Side-chain changes in a nanobody modelled against a Moritella orphan protein

The target was an orphan protein from Moritella, or possibly one domain of it: MLAVEFEILVKDGLALVSRVKQEIRFIRSCNYTQASLDILHTASFNLDSVEDLLNYANELALKNNDVAGEKVLIASHAIKKVQSMLSRQFDAELDCESQPWFENVAANIGICA

The starting binder was this 125-residue nanobody: QVQLVESGGGSVQAGGSLRLSCAASGSSVLNYGMGWFRQAPGKEREGVAALGTLTGVRYYADSVKGRFTVSLDNAKNTVYLQMNSLKPEDTALYYCAAAKDIADLISNPEKVNYWGQGTQVTVSA

Here is the predicted structure of the unmutated complex.
């Protein structure tokens, strides 16, 4: 994978995280129960960690470090877990695995094979 | 450039059901929050339902809660509005909308990124 293609993959992952956080902010404003708000707080905290991990993956890739792809794979798994947790809590029936970014990670980093 | 095309409108008696469809092209619906607005003659356009396509969160206006359901079929790149127990008050032109911020699908139509052309729903007593 070319370095510029990896940087775009990371940027797109960060954009996905940002969009999930935006939806979490909206859900929070809908006056859900305290238990629901605690789950939203946990989700938001985990996504902050994912952002850090994606930025770190890009730093590793700039140094030609072999583990940069692994960090992206870990980030992708973490985002899927957050989406699954929220889907379960809020009775959502969205196929979160169909997000184009996850398909791009699988195609270029080799996840799920 | 996203294009949204609504279908499924029509005339129905009170208590009936309709399902509206919004087929998107030019981008995946998963790249936006998706929702429905409606506008009755002489009224302002109002948000009816919204779907956060990343988390699956759904919003409904109080006037339709429990009767309307928004959903997504990613394989068809299409968003639906299932409208049950229809009332004459639901008579309006219904618009599909896409916005980067799901909150704008509720109360900020001027910030919506893309609109469909609308499909008419008429509910007779």
């Amino acid at each position: 994978m070319l370095a510029v293609e990896f940087e775009i993959l990371v940027k797109d992952g960060l954009a996905l995280v940002s969009r999930v956080k935006q939806e979490i902010r909206f859900i929070r404003s809908c006056n859900y129960t305290q238990a629901s708000l605690d789950i939203l707080h946990t989700a938001s905290f985990n996504l902050d960690s994912v952002e850090d991990l994606l930025n770190y993956a890009n730093e590793l890739a700039l140094k030609n470090n072999d583990v940069a792809g692994e960090k992206v794979l870990i980030a992708s798994h973490a985002i899927k877990k957050v989406q699954s947790m929220l889907s379960r809590q809020f009775d959502a029936e969205l196929d979160c695995e169909s997000q184009p970014w996850f398909e791009n990670v699988a195609a270029n980093i080799g996840i799920c094979a | 450039q996203v294009q949204l095309v609504e279908s499924g409108g029509g005339s129905v008696q009170a208590g009936g059901s309709l399902r509206l469809s919004c087929a998107a092209s030019g981008s995946s619906v998963l790249n936006y929050g998706m929702g429905w607005f409606r506008q009755a003659p002489g009224k302002e356009r109002e948000g009816v339902a919204a779907l956060g396509t990343l988390t699956g969160v759904r919003y409904y206006a109080d006037s339709v809660k429990g009767r309307f359901t928004v959903s997504l079929d990613n394989a068809k790149n299409t968003v639906y509005l299932q409208m049950n127990s229809l009332k004459p008050e639901d008579t309006a032109l219904y618009y599909c909308a896409a916005a980067k911020d799901i909150a704008d699908l509720i109360s900020n139509p001027e910030k919506v990124n893309y609109w469909g052309q609308g499909t008419q729903v008429t509910v007779s007593a």

The site lay on a helical face of the target, including Arg19, Gln22, Glu23 and Phe26, and extended to residues around Gln83 and Gln99. All three binder CDR loops reached it. Numbering is sequential along each chain, with no antibody scheme applied. Every structure and binding outcome here was computed, and none was measured. Each variant was built from and compared with the reference, the best design up to that point.

1. N31Y was predicted to bind more weakly. Binder Asn31, in CDR1, had only grazed the target's Arg19, and with tyrosine the complex could not be modelled confidently. The large ring may have been hard to accommodate.

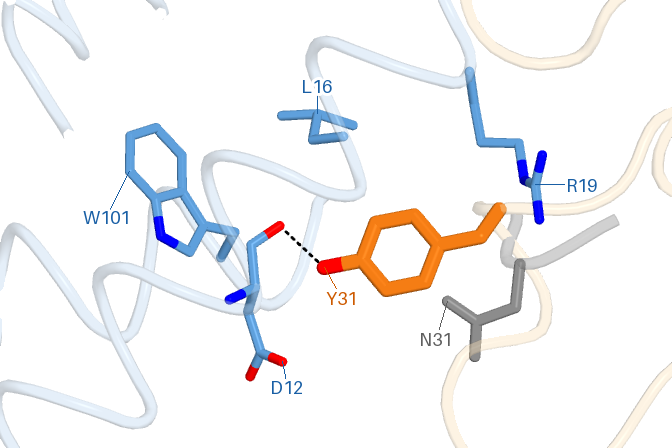
N31Y near target Asp12, Leu16, Arg19 and Trp101, with the old side chain gray, the new one orange and target residues blue. Only one of the repeated predictions is pictured each time, with dashes for its possible hydrogen bonds; the description keeps to bonds found in a majority of the models.

2. L54Y also weakened predicted binding. Binder Leu54, in CDR2, had nestled against the target's Leu16, Arg19, Val20, Glu23 and Gln99, its backbone hydrogen-bonding to Glu23 and Gln83. Tyrosine gave no reliable binding geometry in this background.

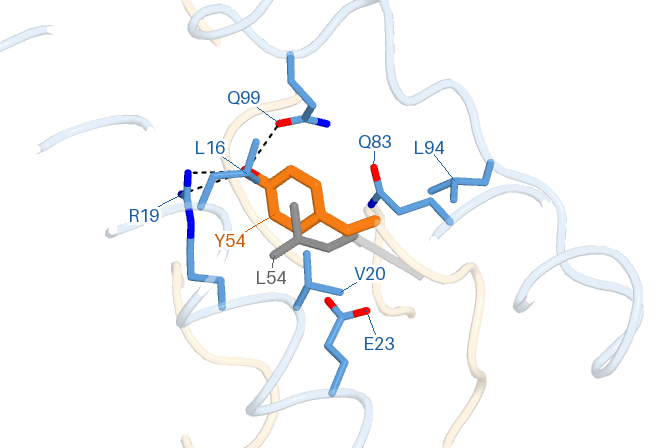
L54Y among target Leu16, Arg19, Val20, Glu23, Gln83 and Gln99.

3. Y32W left predicted binding essentially unchanged, and the reference was kept. Either ring at this CDR1 position merely brushed the target's Arg19, although binder Asp101 lost contact with target Gln22.

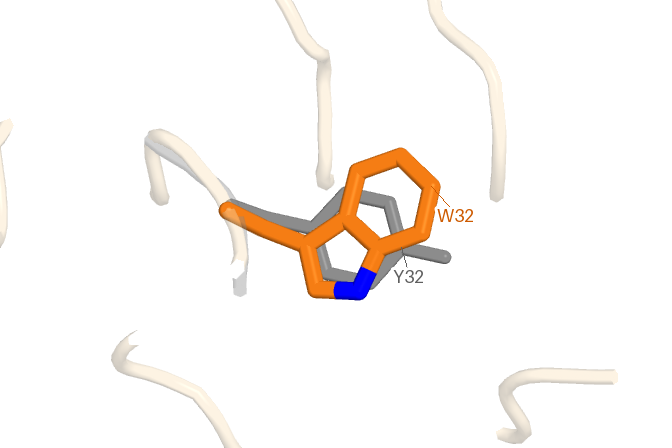
Y32W, with no target residue near enough to be drawn.

4. Y32W+T53I was predicted to bind more weakly, and its placement was uncertain. Binder Thr53, in CDR2, had made a backbone hydrogen bond to the target's Glu23. Since Y32W alone was neutral, suspicion fell on isoleucine, a larger, nonpolar side chain in charged surroundings.

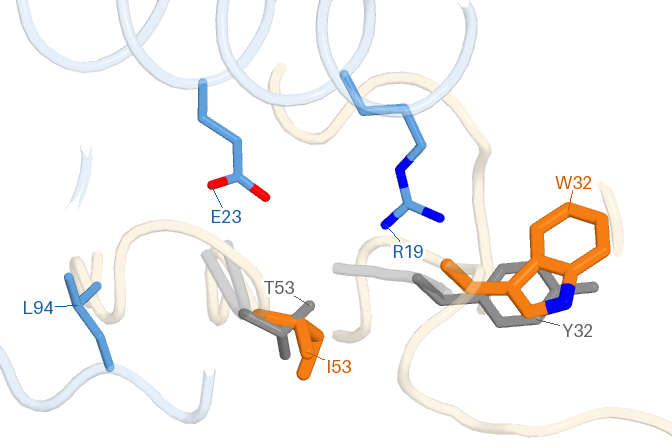
Y32W+T53I with target Arg19, Glu23 and Leu94.

5. With G52Y, predicted binding was weaker. Binder Gly52 had sat just within reach of the target's Glu23 and Leu94. The tyrosine variant had no dependable model, perhaps because this part of CDR2 lacked room for a ring.

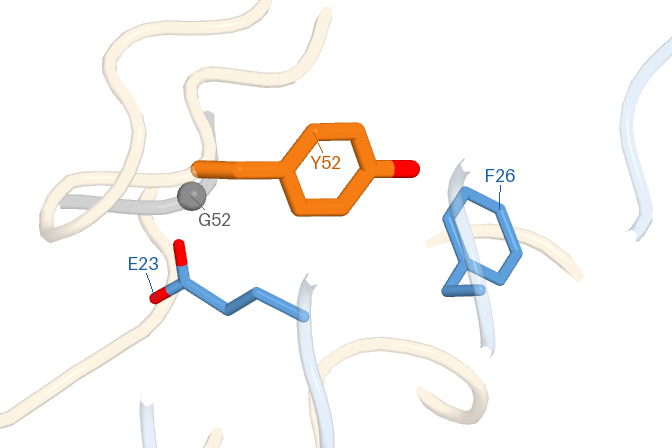
G52Y beside target Glu23 and Phe26.

6. T55W+Y59G was expected to bind more weakly. In CDR2, Thr55 had hydrogen-bonded to the target's Glu23 through side chain and backbone and touched Leu86, while binder Tyr59 lay against target Phe26. The substitutions removed a hydroxyl and an aromatic partner, and either could explain why no convincing complex emerged.

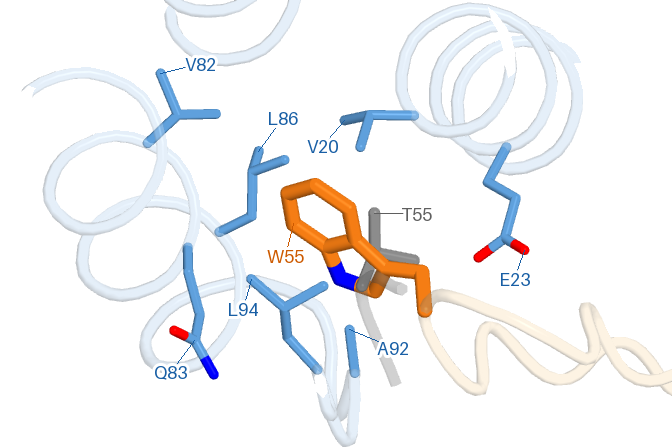
T55W with target residues including Val20, Glu23, Gln83 and Leu86.

7. G33D+I106F was predicted to bind more tightly and became the reference. Binder Gly33, in CDR1, had made no consistent contact, whereas Asp33 formed a salt bridge with the target's Arg19, despite lying near the like-charged Glu23. In CDR3, Phe106 took over isoleucine's contact with target Phe26. Binder Tyr32, Val57 and Arg58 gained contacts with target Arg19, Phe90 and Glu93, respectively, while binder Thr53 and Leu54 lost theirs with Glu23. The new charge pair was a plausible contributor, but neither substitution was tested alone.

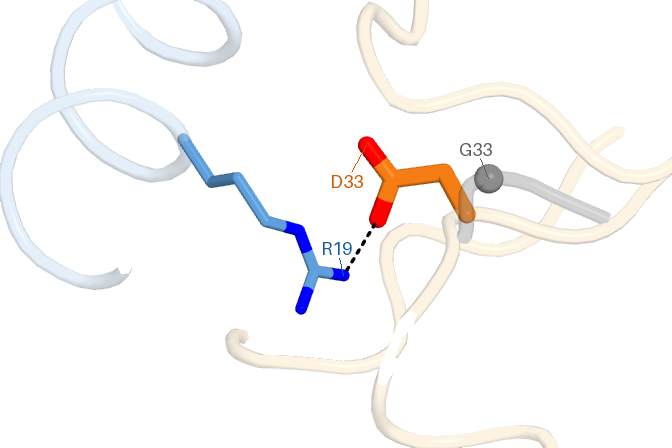
G33D next to target Arg19.

8. L30T+I102K was predicted to bind much more weakly, with no trustworthy arrangement of the chains. In CDR1, Leu30 had rested on the target's Ser98 and Gln99, and in CDR3, Ile102 on target Glu23 and Phe26. Shrinking the first or charging the second may have spoiled that packing.

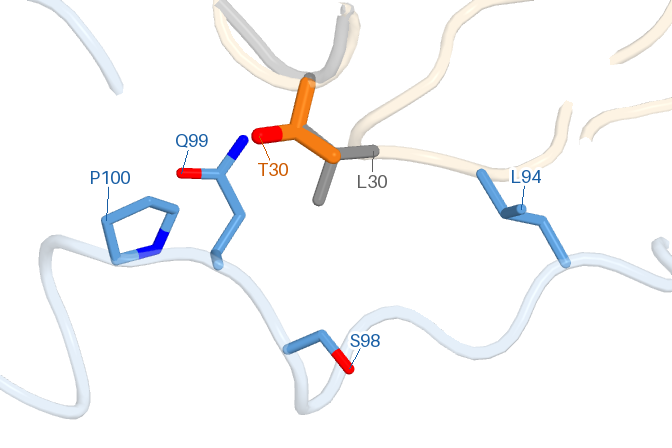
L30T, with the variant laid onto the earlier design's pose, near target Leu94, Ser98, Gln99 and Pro100.

9. G56L sharply weakened predicted binding. Binder Gly56, in CDR2, had skimmed the target loop at Ala92, Glu93, Leu94 and Cys96. Leucine left the docking unresolved, suggesting a need for glycine's small size or backbone flexibility.

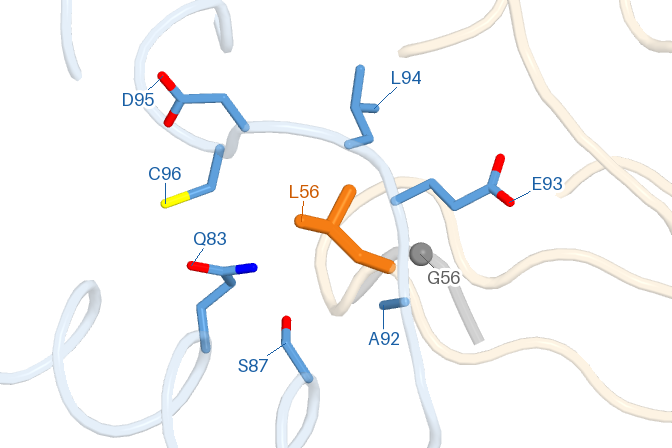
G56L with target residues including Ala92, Glu93, Leu94 and Cys96.

10. For F106I+K111R, both in CDR3, the prediction was weaker binding and an uncertain complex. Binder Phe106 had leaned on the target's Phe26, while binder Lys111 had no regular partner. Returning to isoleucine may have cost useful contact, though K111R could not be excluded as the cause.

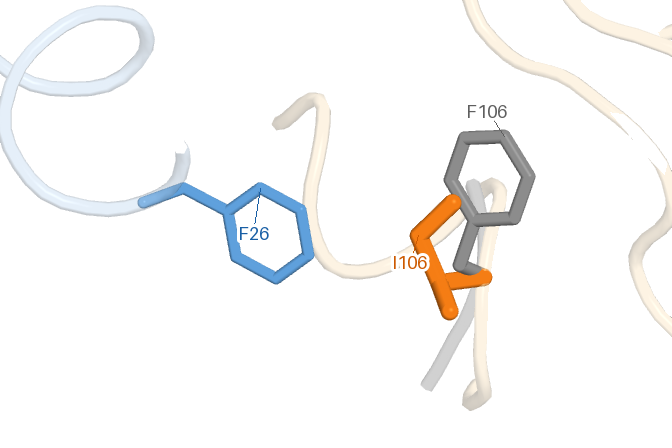
F106I beside target Phe26.

11. L54Y, now on the background carrying Asp33 and Phe106, was predicted to bind more tightly and was carried forward. The tyrosine kept leucine's contacts with the target's Leu16, Val20 and Gln99, gave up Arg19, and reached Ile79 and Gln83, hydrogen-bonding to their backbones. Binder Tyr32 lost its bond to target Arg19. The contrast with variant 2 suggested that the ring's value depended on how the rest of the binder was seated.

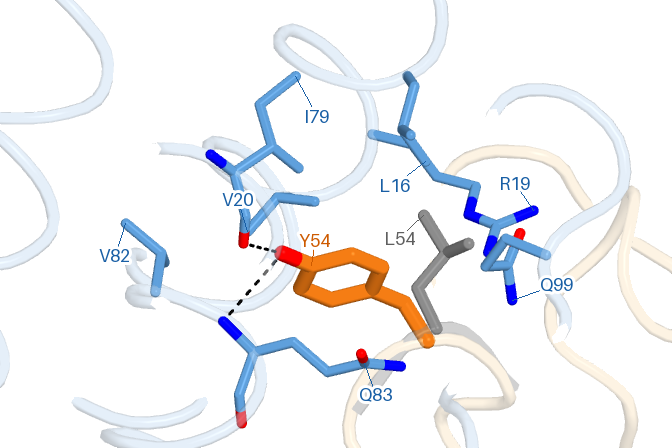
L54Y among target Leu16, Arg19, Val20, Ile79, Gln83 and Gln99.

12. T53H+R58K, both in CDR2, was predicted to bind more weakly. Binder Thr53 had hydrogen-bonded to the target's Arg19 and, through its backbone, Gln99, whereas histidine offered only a backbone bond to Glu23. Lys58 preserved arginine's salt bridge with target Glu93. Binder Tyr54 gained contacts, but Asp33 lost its salt bridge and Leu30 its backbone bonds. Histidine may have disturbed the network around target Arg19, though it was not tested separately.

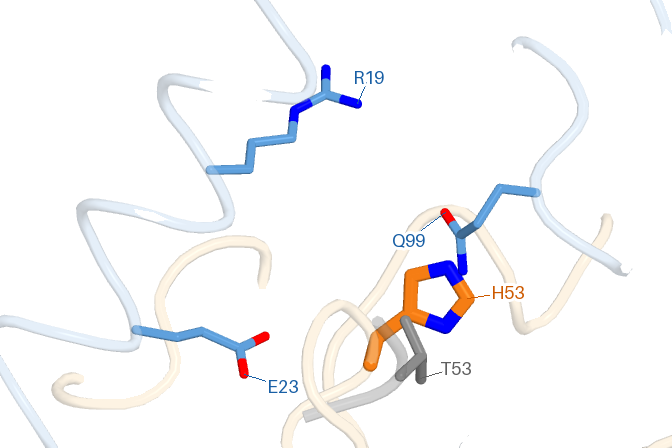
T53H with target Arg19, Glu23 and Gln99.

13. D101E+F106R, both in CDR3, tightened predicted binding and became the reference. Binder Glu101 still touched the target's Gln22, and Arg106 still lay against target Phe26, where its flat, positive end could favor an aromatic face. Binder Asp33 gained a hydrogen bond to target Gln22, and Thr53 regained its backbone bond to Glu23. Meanwhile, binder Tyr54 lost its bonds to target Gln83, and Thr55 its contact with Leu86.

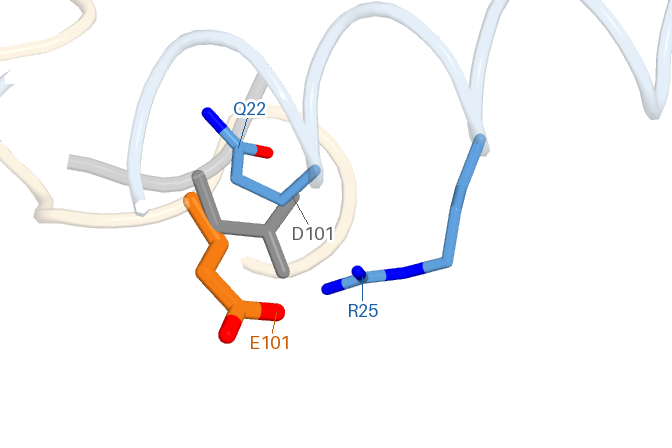
D101E near target Gln22 and Arg25.

14. Reverting with E101D made no appreciable difference to predicted binding, so the reference retained Glu101. Both acids touched the target's Gln22, although with aspartate, binder Asp33, Lys100 and Ile102 lost hydrogen bonds to it. This pointed to Arg106 as the likelier source of the preceding gain.

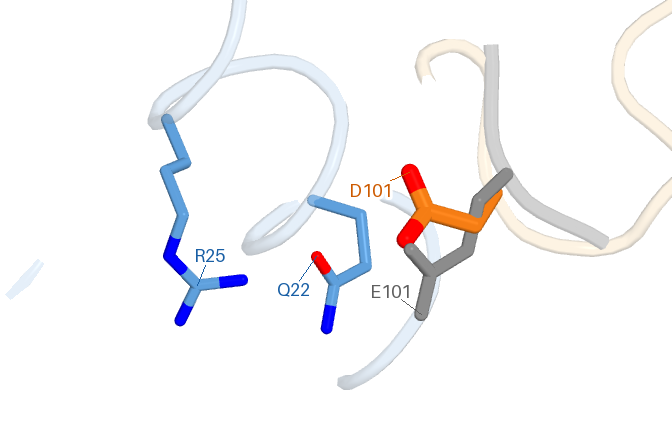
E101D near target Gln22 and Arg25.

15. L30Y+Y54L was predicted to bind much more tightly and became the reference. Binder Tyr30 retained leucine's packing against the target's Ser98 and Gln99, lost the backbone bond to Gln99, and added a hydrogen bond to the backbone of target Asp95. Binder Leu54 gave up tyrosine's reach to target Ile79 but settled against Leu16, Arg19, Val20 and Glu23, regaining the backbone bond to Gln83. Binder Ser28, Tyr32 and Thr55 gained contacts with target Pro100, Arg19 and Leu86, respectively. The credit could not be divided between the substitutions.

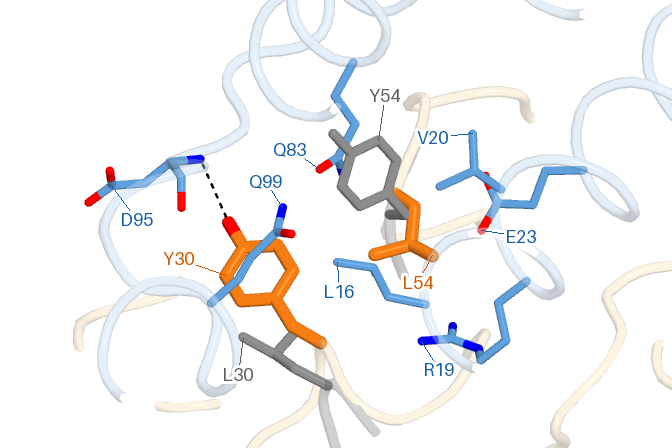
L30Y+Y54L with target Leu16, Arg19, Val20, Glu23, Gln83, Asp95 and Gln99.

16. G52Y+L54Q was expected to bind far more weakly, and no reliable complex was obtained. A ring at binder position 52 had already been unfavorable in variant 5. Glutamine also put a polar amide where leucine had met the target's nonpolar Leu16 and Val20, so both substitutions may have contributed.

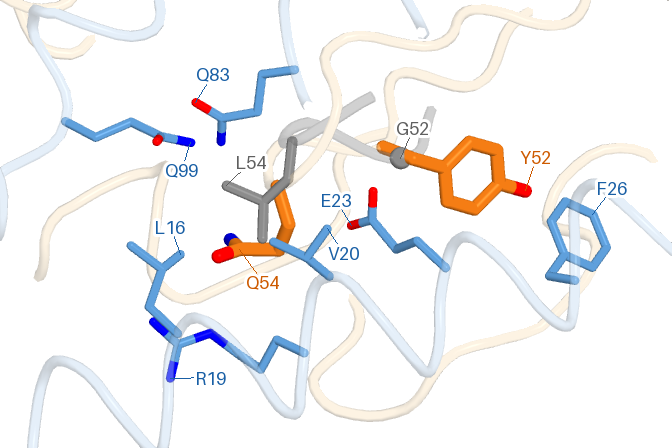
G52Y+L54Q with target residues including Leu16, Val20, Glu23 and Phe26.

17. Y30F+N31L, both in CDR1, was predicted to bind much more weakly. Both positions kept their backbone bonds to the target's Arg19. Lacking the hydroxyl, however, binder Phe30 lost the bond to target Asp95 and exchanged Ser98 and Gln99 for Pro100. Binder Ser28, Leu54 and Val57 also lost contacts. The hydroxyl may have anchored the loop, but N31L could have shared responsibility.

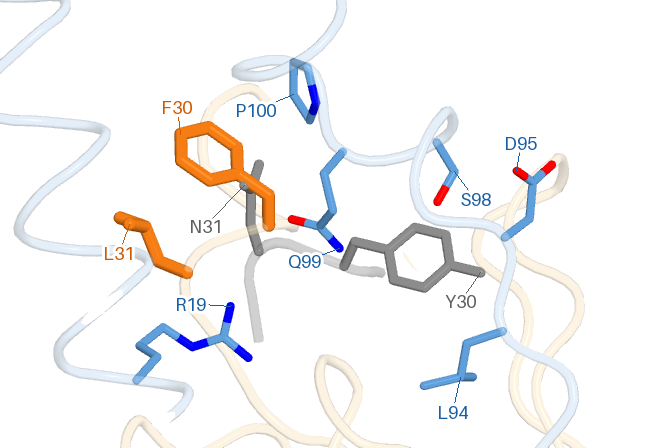
Y30F+N31L with target Arg19, Leu94, Asp95, Ser98, Gln99 and Pro100.

The best design overall was variant 15, which differed from the start by L30Y+G33D+D101E+I106R. Its interface was modelled confidently, and it was predicted to bind much more tightly than the starting nanobody.

Its sequence was: QVQLVESGGGSVQAGGSLRLSCAASGSSVYNYDMGWFRQAPGKEREGVAALGTLTGVRYYADSVKGRFTVSLDNAKNTVYLQMNSLKPEDTALYYCAAAKEIADLRSNPEKVNYWGQGTQVTVSA

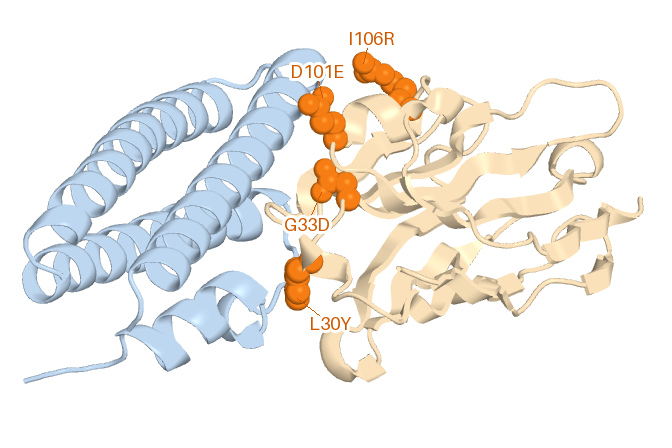
The whole final complex, with the target pale blue, the binder pale orange and side chains that differ from the start as orange spheres.

For this target, the predictions favored a polar network around its Arg19, Gln22 and Glu23, supplied by an acid at binder position 33, threonines at 53 and 55, and the CDR1 backbone. They favored tyrosine at binder position 30, reaching the target's Asp95 backbone, and leucine at 54 against target Leu16 and Val20, with tyrosine an alternative in only some backgrounds. The target's Phe26 was best covered by binder Val57, Tyr59, Ile102 and Arg106, while either acid served at binder position 101.

The predictions argued against bulky replacements for binder Gly52 and Gly56 and against tyrosine at 31. With less certainty, since these came in pairs, they also disfavored enlarging the binder threonines at 53 and 55, removing the hydroxyl at 30, or placing glutamine at 54 or lysine at 102.